Our target is a TetR/AcrR family transcriptional regulator from Actinomycetes. The site is a largely helical surface with a short loop, mixing nonpolar and charged side chains.

The target sequence is: MTGASRPAILKAARRAFARQPYDAVTLRGIAADANVSASLIIKHFGGKEALFDRVADFSDAAALLLAAPDAELGRHAVETLINWRRETETDLLLRVIFAIGVGDERKLLREHFRDQVVHAYAQRLTGDHTAIRAELIVAHLLGLGATLSVDKEGPTATADPSLIADLYGPGIQALIG

We start from this 63-residue helical minibinder: SERDRRLQEAALERVRAAAREHAGDPRKILSIFISAMIKLMEESDDGDTREAIAEGYEIARNA

Predicted starting complex, target first:
């Protein structure tokens, strides 16, 4: 067993929870997708619930989105989202938008996303209406994420991330101040 | 884990190398920082990467 098994298991879990209702996801299915045994998943992560909690943890994503000076947060968020979309098979932010399943897993993913990502922006902001402004900042990012996923060959999806950040960042930055 | 620590050290060295190689181009350094942290987050076993993200950002912004 190597440390490489854990990232493979997490990737398989992200795919499974994004594509199926929570109740339909099985450790056996994840194990087959990751090319490991189900017992190895239990050993490293516990059970299905613990694995879902790990997949639905957006705290590192929030930290990266906020890793910029206040004056640059808008374009930084755009550039980060585009790089995420291009450098991973599953984008945690896009799973909230495009989960194939309906019902419980979309609601649970959205609740975790709101509590960790929207809340992080709200805490960073000052002035009036910070909770509303944070929701609107994230709405821009979700809309951009949707655009990138719906038309992967479109001009936005294929453009340099810095260009999109220059074009779209200022609108988001207006909500930051 | 030892694997997570090696991954974090590699990601931070990638940011340091970018700061050296692209001095005077802060957008390029930040782009490499973003990419390095995304890869770290994707490949990390079960380690918390938030501290590495914060350290990488300080390296990138101070370059």
């Amino acid at each position: 067993m190597t440390g490489a098994s854990r990232p493979a298991i997490l990737k398989a879990a992200r795919r499974a929870f994004a594509r199926q209702p929570y109740d339909a996801v099985t450790l056996r299915g994840i194990a087959a997708d990751a090319n490991v045994s189900a017992s190895l998943i239990i050993k490293h992560f516990g059970g299905k619930e613990a694995l879902f909690d790990r997949v639905a943890d957006f705290s590192d994503a929030a930290a990266l989105l906020l890793a910029a000076p206040d004056a640059e947060l808008g374009r930084h968020a755009v550039e980060t989202l585009i790089n995420w979309r291009r450098e991973t098979e599953t984008d945690l932010l896009l799973r909230v938008i495009f989960a194939i399943g309906v019902g419980d897993e979309r609601k649970l993913l959205r609740e975790h996303f709101r509590d960790q990502v929207v809340h992080a922006y709200a805490q960073r902001l000052t002035g009036d209406h910070t909770a509303i402004r944070a929701e609107l900042i994230v709405a821009h990012l979700l809309g951009l994420g949707a655009t990138l996923s719906v038309d992967k060959e479109g001009p936005t999806a294929t453009a340099d991330p810095s260009l999109i950040a220059d074009l779209y960042g200022p609108g988001i930055q207006a909500l930051i101040g | 884990s030892e694997r997570d620590r090696r991954l974090q050290e590699a990601a931070l060295e990638r940011v340091r190398a970018a700061a050296r190689e692209h001095a005077g181009d802060p957008r390029k350094i930040l782009s490499i920082f973003i990419s390095a942290m995304i890869k770290l987050m994707e490949e990390s076993d079960d380690g918390d990467t938030r501290e590495a993200i914060a350290e990488g950002y300080e390296i990138a912004r101070n370059a």

All the structures and outcomes here come from computation, not from experiment. Each variant makes two swaps in the binder and is compared with the best design so far.

## Variant 1: R27Q and S35V

With R27Q and S35V, predicted affinity falls sharply. Arg27, in the binder's second helix, lies against the target's Arg75, despite their like charges, and forms a salt bridge with Asp166. Neutral glutamine only grazes Arg75. On the same helix, valine trades Ser35's hydrogen bond to the target's Glu87 for packing against Asn83 and Glu87. Either lost polar link could matter.

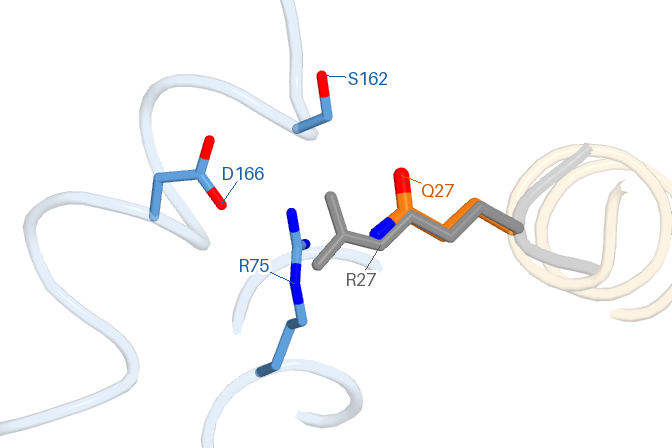
R27Q near the target's Arg75, Ser162 and Asp166, with the old side chain gray, the new one orange and target residues blue. Throughout, dashed lines are the polar contacts of just the one model drawn; the description keeps to bonds found in a majority of the models.

## Variant 2: R3A and R27Y

R3A with R27Y ranks far worse. Arg3, in the binder's first helix, had rested against the target's Gly3, and tyrosine lacks the charge Arg27 offered to Asp166. The binder cannot be placed reliably, so its new contacts are unknown.

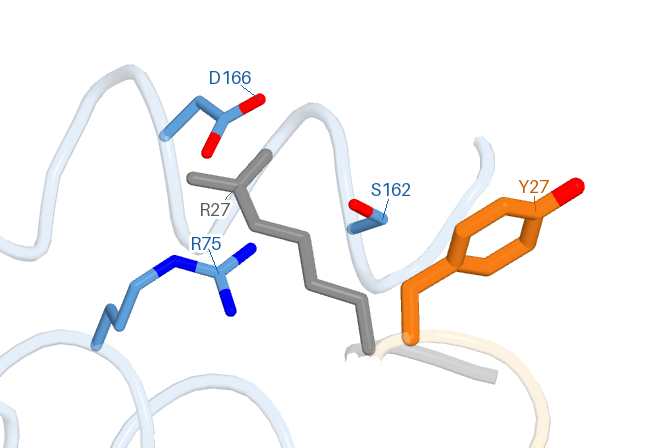
R27Y overlaid on the earlier pose, beside the target's Arg75, Ser162 and Asp166.

## Variant 3: F33D and E42L

Combining F33D and E42L is predicted to be very damaging. Both lie in the binder's second helix, where Phe33 covered the target's Leu64 and Ala67, and Glu42 paired with Arg14 and touched Thr88. No dependable complex emerges. Putting a charged aspartate against nonpolar side chains is a plausible cause.

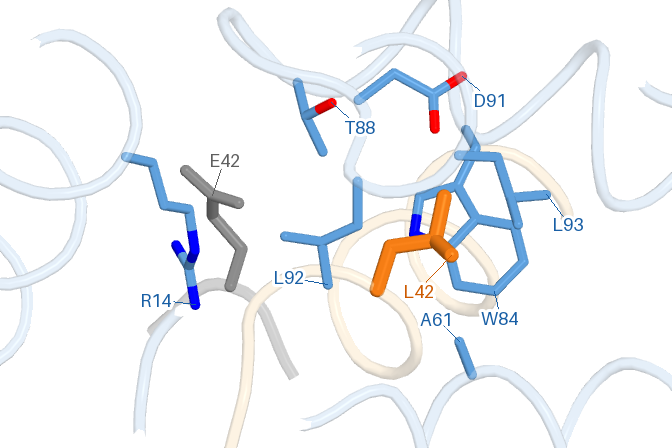
E42L superposed on the earlier pose, with target residues including Arg14, Trp84 and Thr88.

## Variant 4: R27Q and T49L

R27Q and T49L make a much poorer predicted binder. Thr49, in the loop before the binder's third helix, hydrogen-bonded to the target's Asp60, which leucine's side chain cannot do. The binding geometry is uncertain, and with Arg27 also gone, we cannot judge leucine alone.

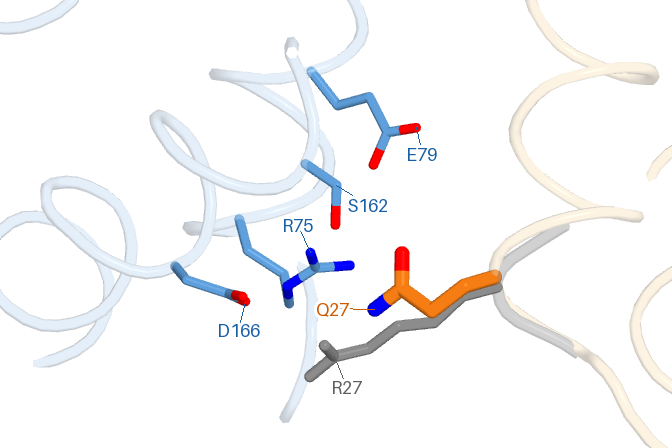
R27Q laid onto the earlier pose, near the target's Arg75, Glu79 and Asp166.

## Variant 5: D45E and I53V

The pair D45E and I53V is predicted to weaken binding greatly. In the binder's loop, glutamate keeps Asp45's salt bridge to the target's Arg6 and adds a backbone hydrogen bond with Arg54. In the third helix, Ile53 reached the target's Asp60, Ala63 and Leu64, while the shorter valine reaches only Leu64. The binder's Arg50 also leaves the target's Ser59. Thinner packing seems the likelier culprit.

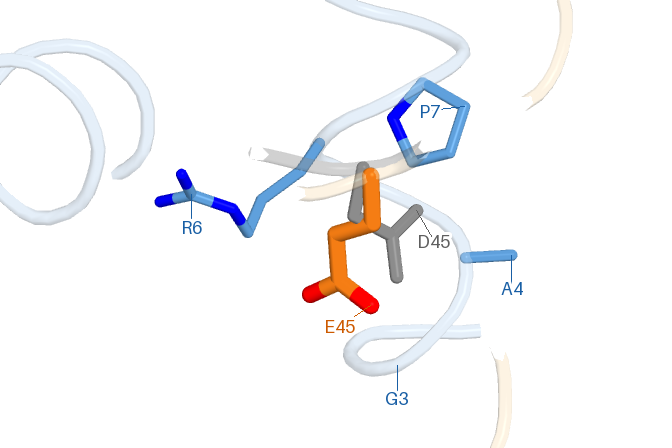
D45E beside the target's Gly3, Ala4, Arg6 and Pro7.

## Variant 6: E42N and A52V

With E42N and A52V, predicted affinity rises. Asparagine gives up Glu42's salt bridge to the target's Arg14 and just brushes Glu87 and Thr88. Position 52, in the binder's third helix, has no lasting target contact before or after. Removing negative charge near the target's Glu87 may help, as may valine's bulk within the binder, but the contacts don't settle it. Both swaps carry forward.

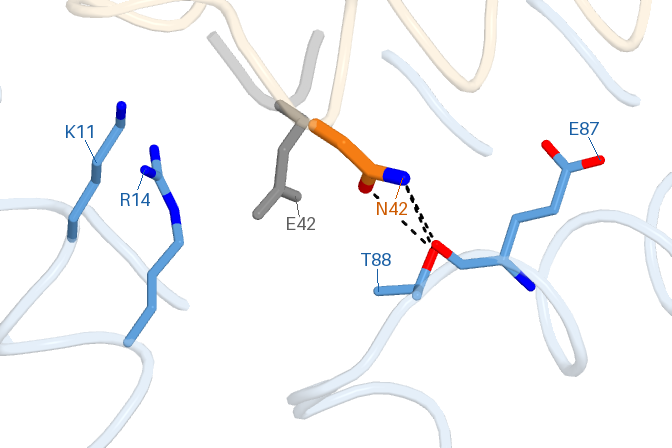
E42N with the target's Lys11, Arg14, Glu87 and Thr88.

## Variant 7: R27E and R50Y

R27E together with R50Y ranks much worse. In the best design so far, Arg27 bridges to both Glu72 and Asp166 of the target, and glutamate would be expected to repel them. Arg50, in the binder's third helix, lay along the target's Ser59 and Asp60. The modelled arrangement is too doubtful to show what tyrosine does there.

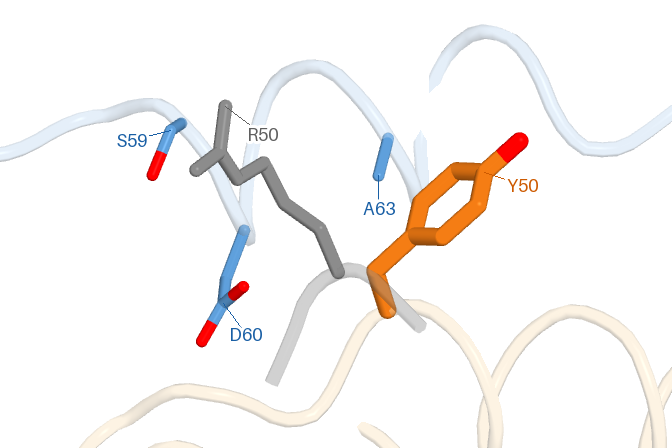
R50Y next to the target's Ser59, Asp60 and Ala63.

## Variant 8: R3I and E43D

Swapping in R3I and E43D gives a far poorer predicted binder. Neither the binder's Arg3 nor its second-helix Glu43 had a persistent target contact. Isoleucine now meets the target's Gly3, and aspartate skims Pro7 and Lys11. These contacts don't explain the drop, though aspartate's weaker helix preference might contribute.

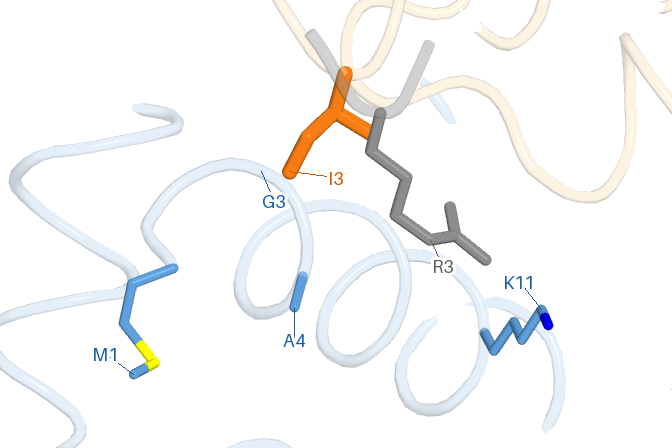
R3I near the target's Met1, Gly3, Ala4 and Lys11.

## Variant 9: R27L and Y57L

R27L plus Y57L is predicted to be highly damaging. Arg27's salt bridges disappear, as does the contact that Tyr57, in the binder's third helix, made with the target's Ala67, Ala68 and Pro69. Neither leucine engages the target consistently. The binder moves, and its Ile34, Ile38 and Ile53 lose the target's Thr80, Leu64 and Asp60, respectively. The two original residues may help hold it in register.

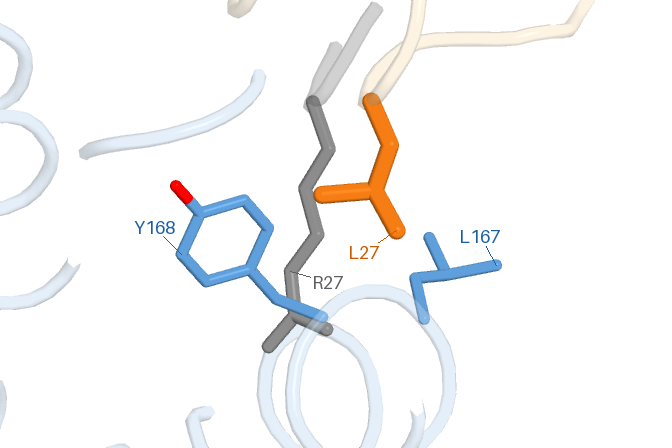
R27L with the old binder laid onto the new pose, near the target's Leu167 and Tyr168.

## Variant 10: R27M and D46Y

Predicted affinity drops steeply with R27M and D46Y. Methionine is long like Arg27 but uncharged. The binder's loop residue Asp46 had salt bridges to the target's Arg6 and Arg54, plus a backbone hydrogen bond with Arg54. Charge pairing is thus removed in two places, and no trustworthy placement results.

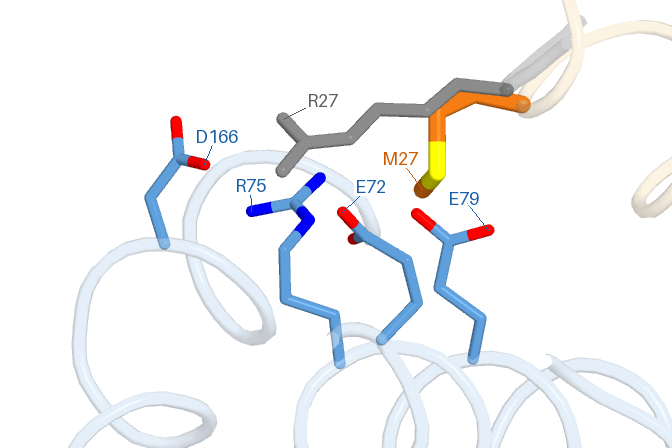
R27M among the target's Glu72, Arg75, Glu79 and Asp166.

## Variant 11: R27Y and N42Q

The variant carrying R27Y and N42Q ranks far lower. Glutamine lengthens the binder's Asn42, which only lightly met the target's Glu87 and Thr88. How this binder sits is unresolved, but the loss of Arg27's salt bridges seems the more serious change.

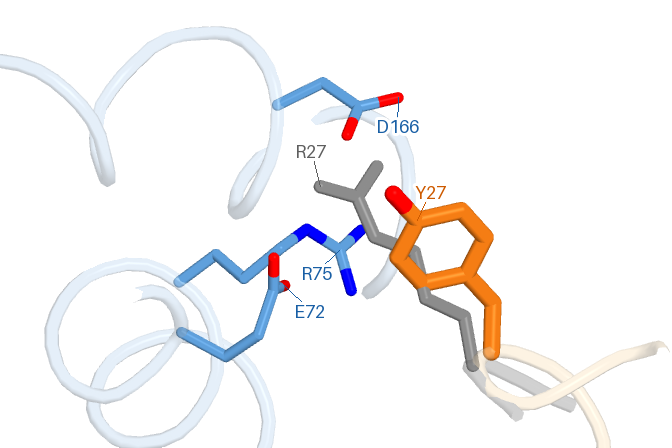
R27Y overlaid on the earlier pose, beside the target's Glu72, Arg75 and Asp166.

## Variant 12: R27L and I34L

R27L and I34L are predicted to weaken binding severely. Ile34, in the binder's second helix, nestled against the target's His76, Glu79 and Thr80. Leucine is the same size but branches differently. With no reliable complex and Arg27 removed too, we cannot isolate the effect of that shape.

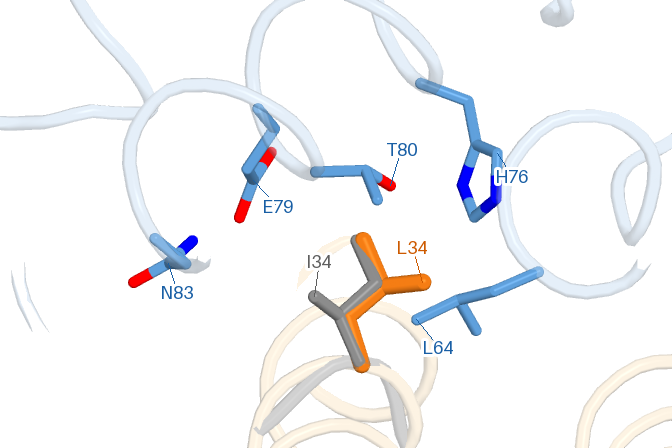
I34L superposed on the earlier pose, with the target's Leu64, His76, Glu79, Thr80 and Asn83.

## Variant 13: S31A and I34L

S31A with I34L yields a much poorer predicted binder. Alanine removes the hydrogen bond from the binder's second-helix Ser31 to the target's Glu79. Leucine keeps the target's Glu79 and Thr80 but trades His76 for Leu64 and Asn83. The binder settles differently, its Arg27 leaving the target's Arg75 and its Phe33 leaving Ala67. Either the missing hydroxyl or the altered branching could be responsible.

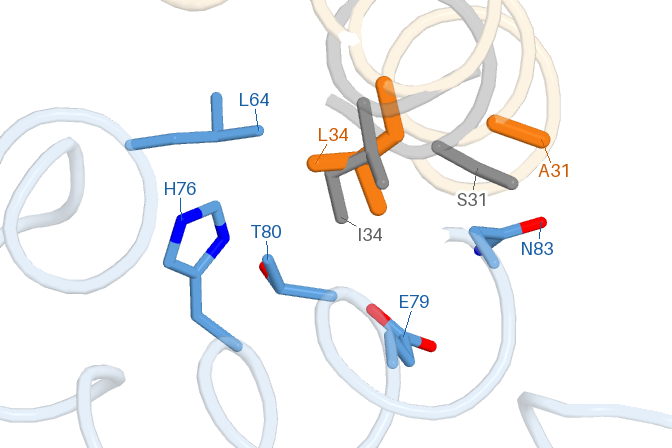
I34L and S31A facing the target's Leu64, His76, Glu79, Thr80 and Asn83.

## Variant 14: G47A and R50V

For G47A and R50V, predicted affinity falls a long way. The binder's Gly47 lay just within reach of the target's Asp60, and alanine may restrict the loop. Valine lacks the length and charge Arg50 brought to the target's Ser59 and Asp60. These remain guesses, since the binder finds no well-defined position.

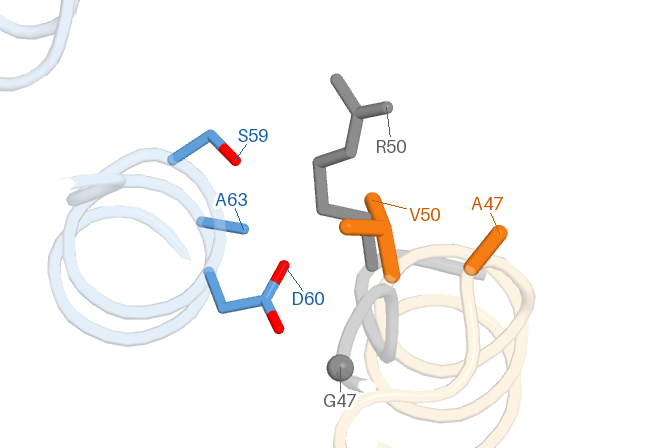
R50V and G47A laid onto the earlier pose, by the target's Ser59, Asp60 and Ala63.

## Variant 15: R50K and Y57F

R50K and Y57F rank far worse. Lysine keeps the binder's positive charge by the target's Ser59 and Asp60, and phenylalanine keeps a ring for Ala67, Ala68 and Pro69. Yet the complex cannot be modelled convincingly. Arginine's broad tip or tyrosine's hydroxyl may matter, though the earlier contacts don't show how.

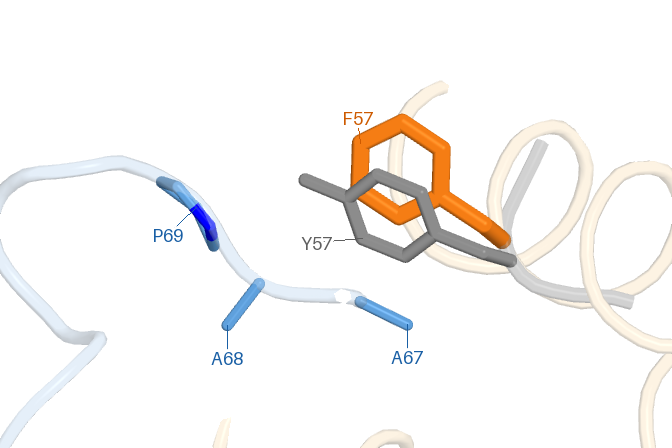
Y57F overlaid on the earlier pose, against the target's Ala67, Ala68 and Pro69.

## Variant 16: L30R and T49I

L30R and T49I are predicted to strengthen binding. Leu30, in the binder's second helix, only grazed the target's Ala67 and Pro69, whereas arginine forms a salt bridge with Glu72. Isoleucine loses Thr49's side-chain hydrogen bond to the target's Asp60, but keeps the backbone one and adds packing there.

Elsewhere, the binder's Asp45 pairs with the target's Lys11, Asp48 gains a backbone hydrogen bond with Asp60, and Arg50 reaches Ala63. The binder's Ile38 loses the target's Leu64, and Asp46 loses its bridge to Arg6. The new charge pair and a closer-fitting loop may both help, and both swaps are kept.

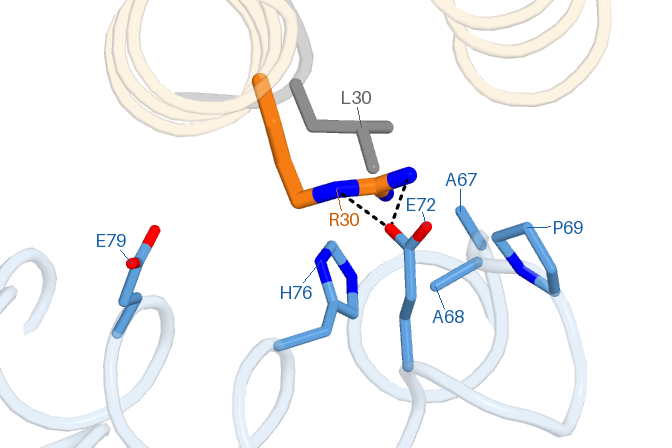
L30R with target residues including Ala67, Pro69 and Glu72.

## Variant 17: R27Y and I34M

Introducing R27Y and I34M makes a far poorer predicted binder. Tyrosine loses Arg27's contacts with the target's Arg75 and Asp166, and only skims Glu79 and Ser162. Methionine retains Ile34's contacts with the target's His76, Glu79 and Thr80, but misses Asn83. Once again, a lost Arg27 salt bridge is a likely contributor.

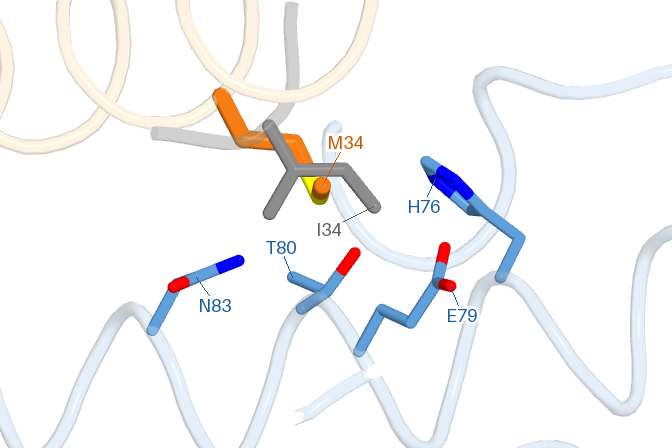
I34M against the target's His76, Glu79, Thr80 and Asn83.

## Variant 18: E43Q and G47S

E43Q and G47S are predicted to be tolerated, ranking about the same. Glutamine drops Glu43's faint contact with the target's Lys11, and serine brushes Arg14 as well as Asp60, which Gly47 already grazed. The binder's Arg3 no longer sits near the target's like-charged Lys11, while Asp48 loses its backbone bond with Asp60. These small changes may cancel, and neither swap is kept.

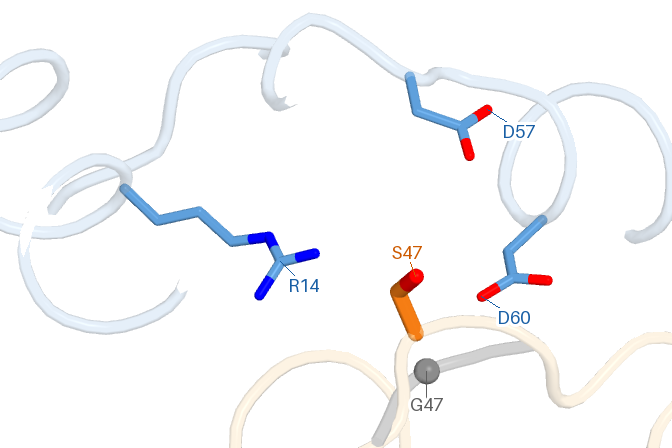
G47S near the target's Arg14, Asp57 and Asp60.

## The design and its target

The overall best is variant 16, carrying L30R, E42N, T49I and A52V. It ranks far better than the start, and its interface is predicted with confidence.

Its sequence is: SERDRRLQEAALERVRAAAREHAGDPRKIRSIFISAMIKLMNESDDGDIREVIAEGYEIARNA

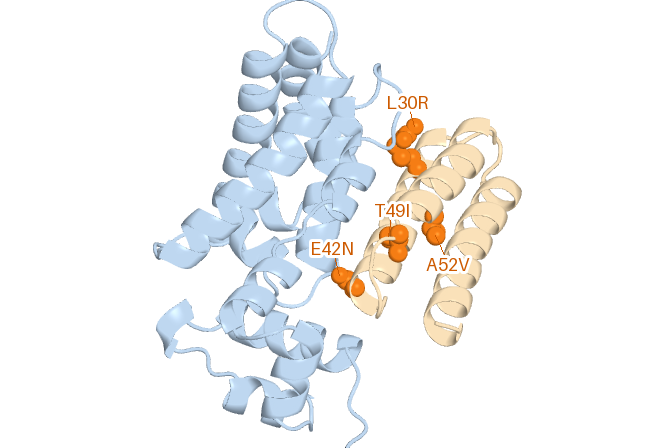
The whole final complex, with the target pale blue, the binder pale orange and side chains that differ from the start as orange spheres.

So what does this target want? Because the swaps came in pairs, each preference is an inference. At the center, the predictions favor well-fitted nonpolar side chains. The binder's Phe33, Met37 and Ile53 cover the target's Leu64, its Ile38 and Met41 meet Trp84, and its Ile34 fits against His76, Glu79, Thr80 and Asn83. The binder's Tyr57 covers the target's Ala67 to Pro69.

Around that center, they favor arginines at binder positions 27 and 30, facing the target's Asp166 and Glu72, and arginine at 50, along Ser59 and Ala63. Small polar residues suit binder positions 35 and 42: serine hydrogen-bonds to the target's Glu87, and asparagine now bonds to Thr88 and the backbone of Glu87. In the binder's loop, aspartate at 45 pairs with the target's Lys11, and isoleucine at 49 lies against Asp60.

Above all, the predictions argue against replacing the binder's Arg27, since every variant that does so ranks far worse. They also discourage charge at position 33, shrinking Ile53, removing Ser31's hydroxyl, and assuming that a similar side chain will serve at 34, 50 or 57.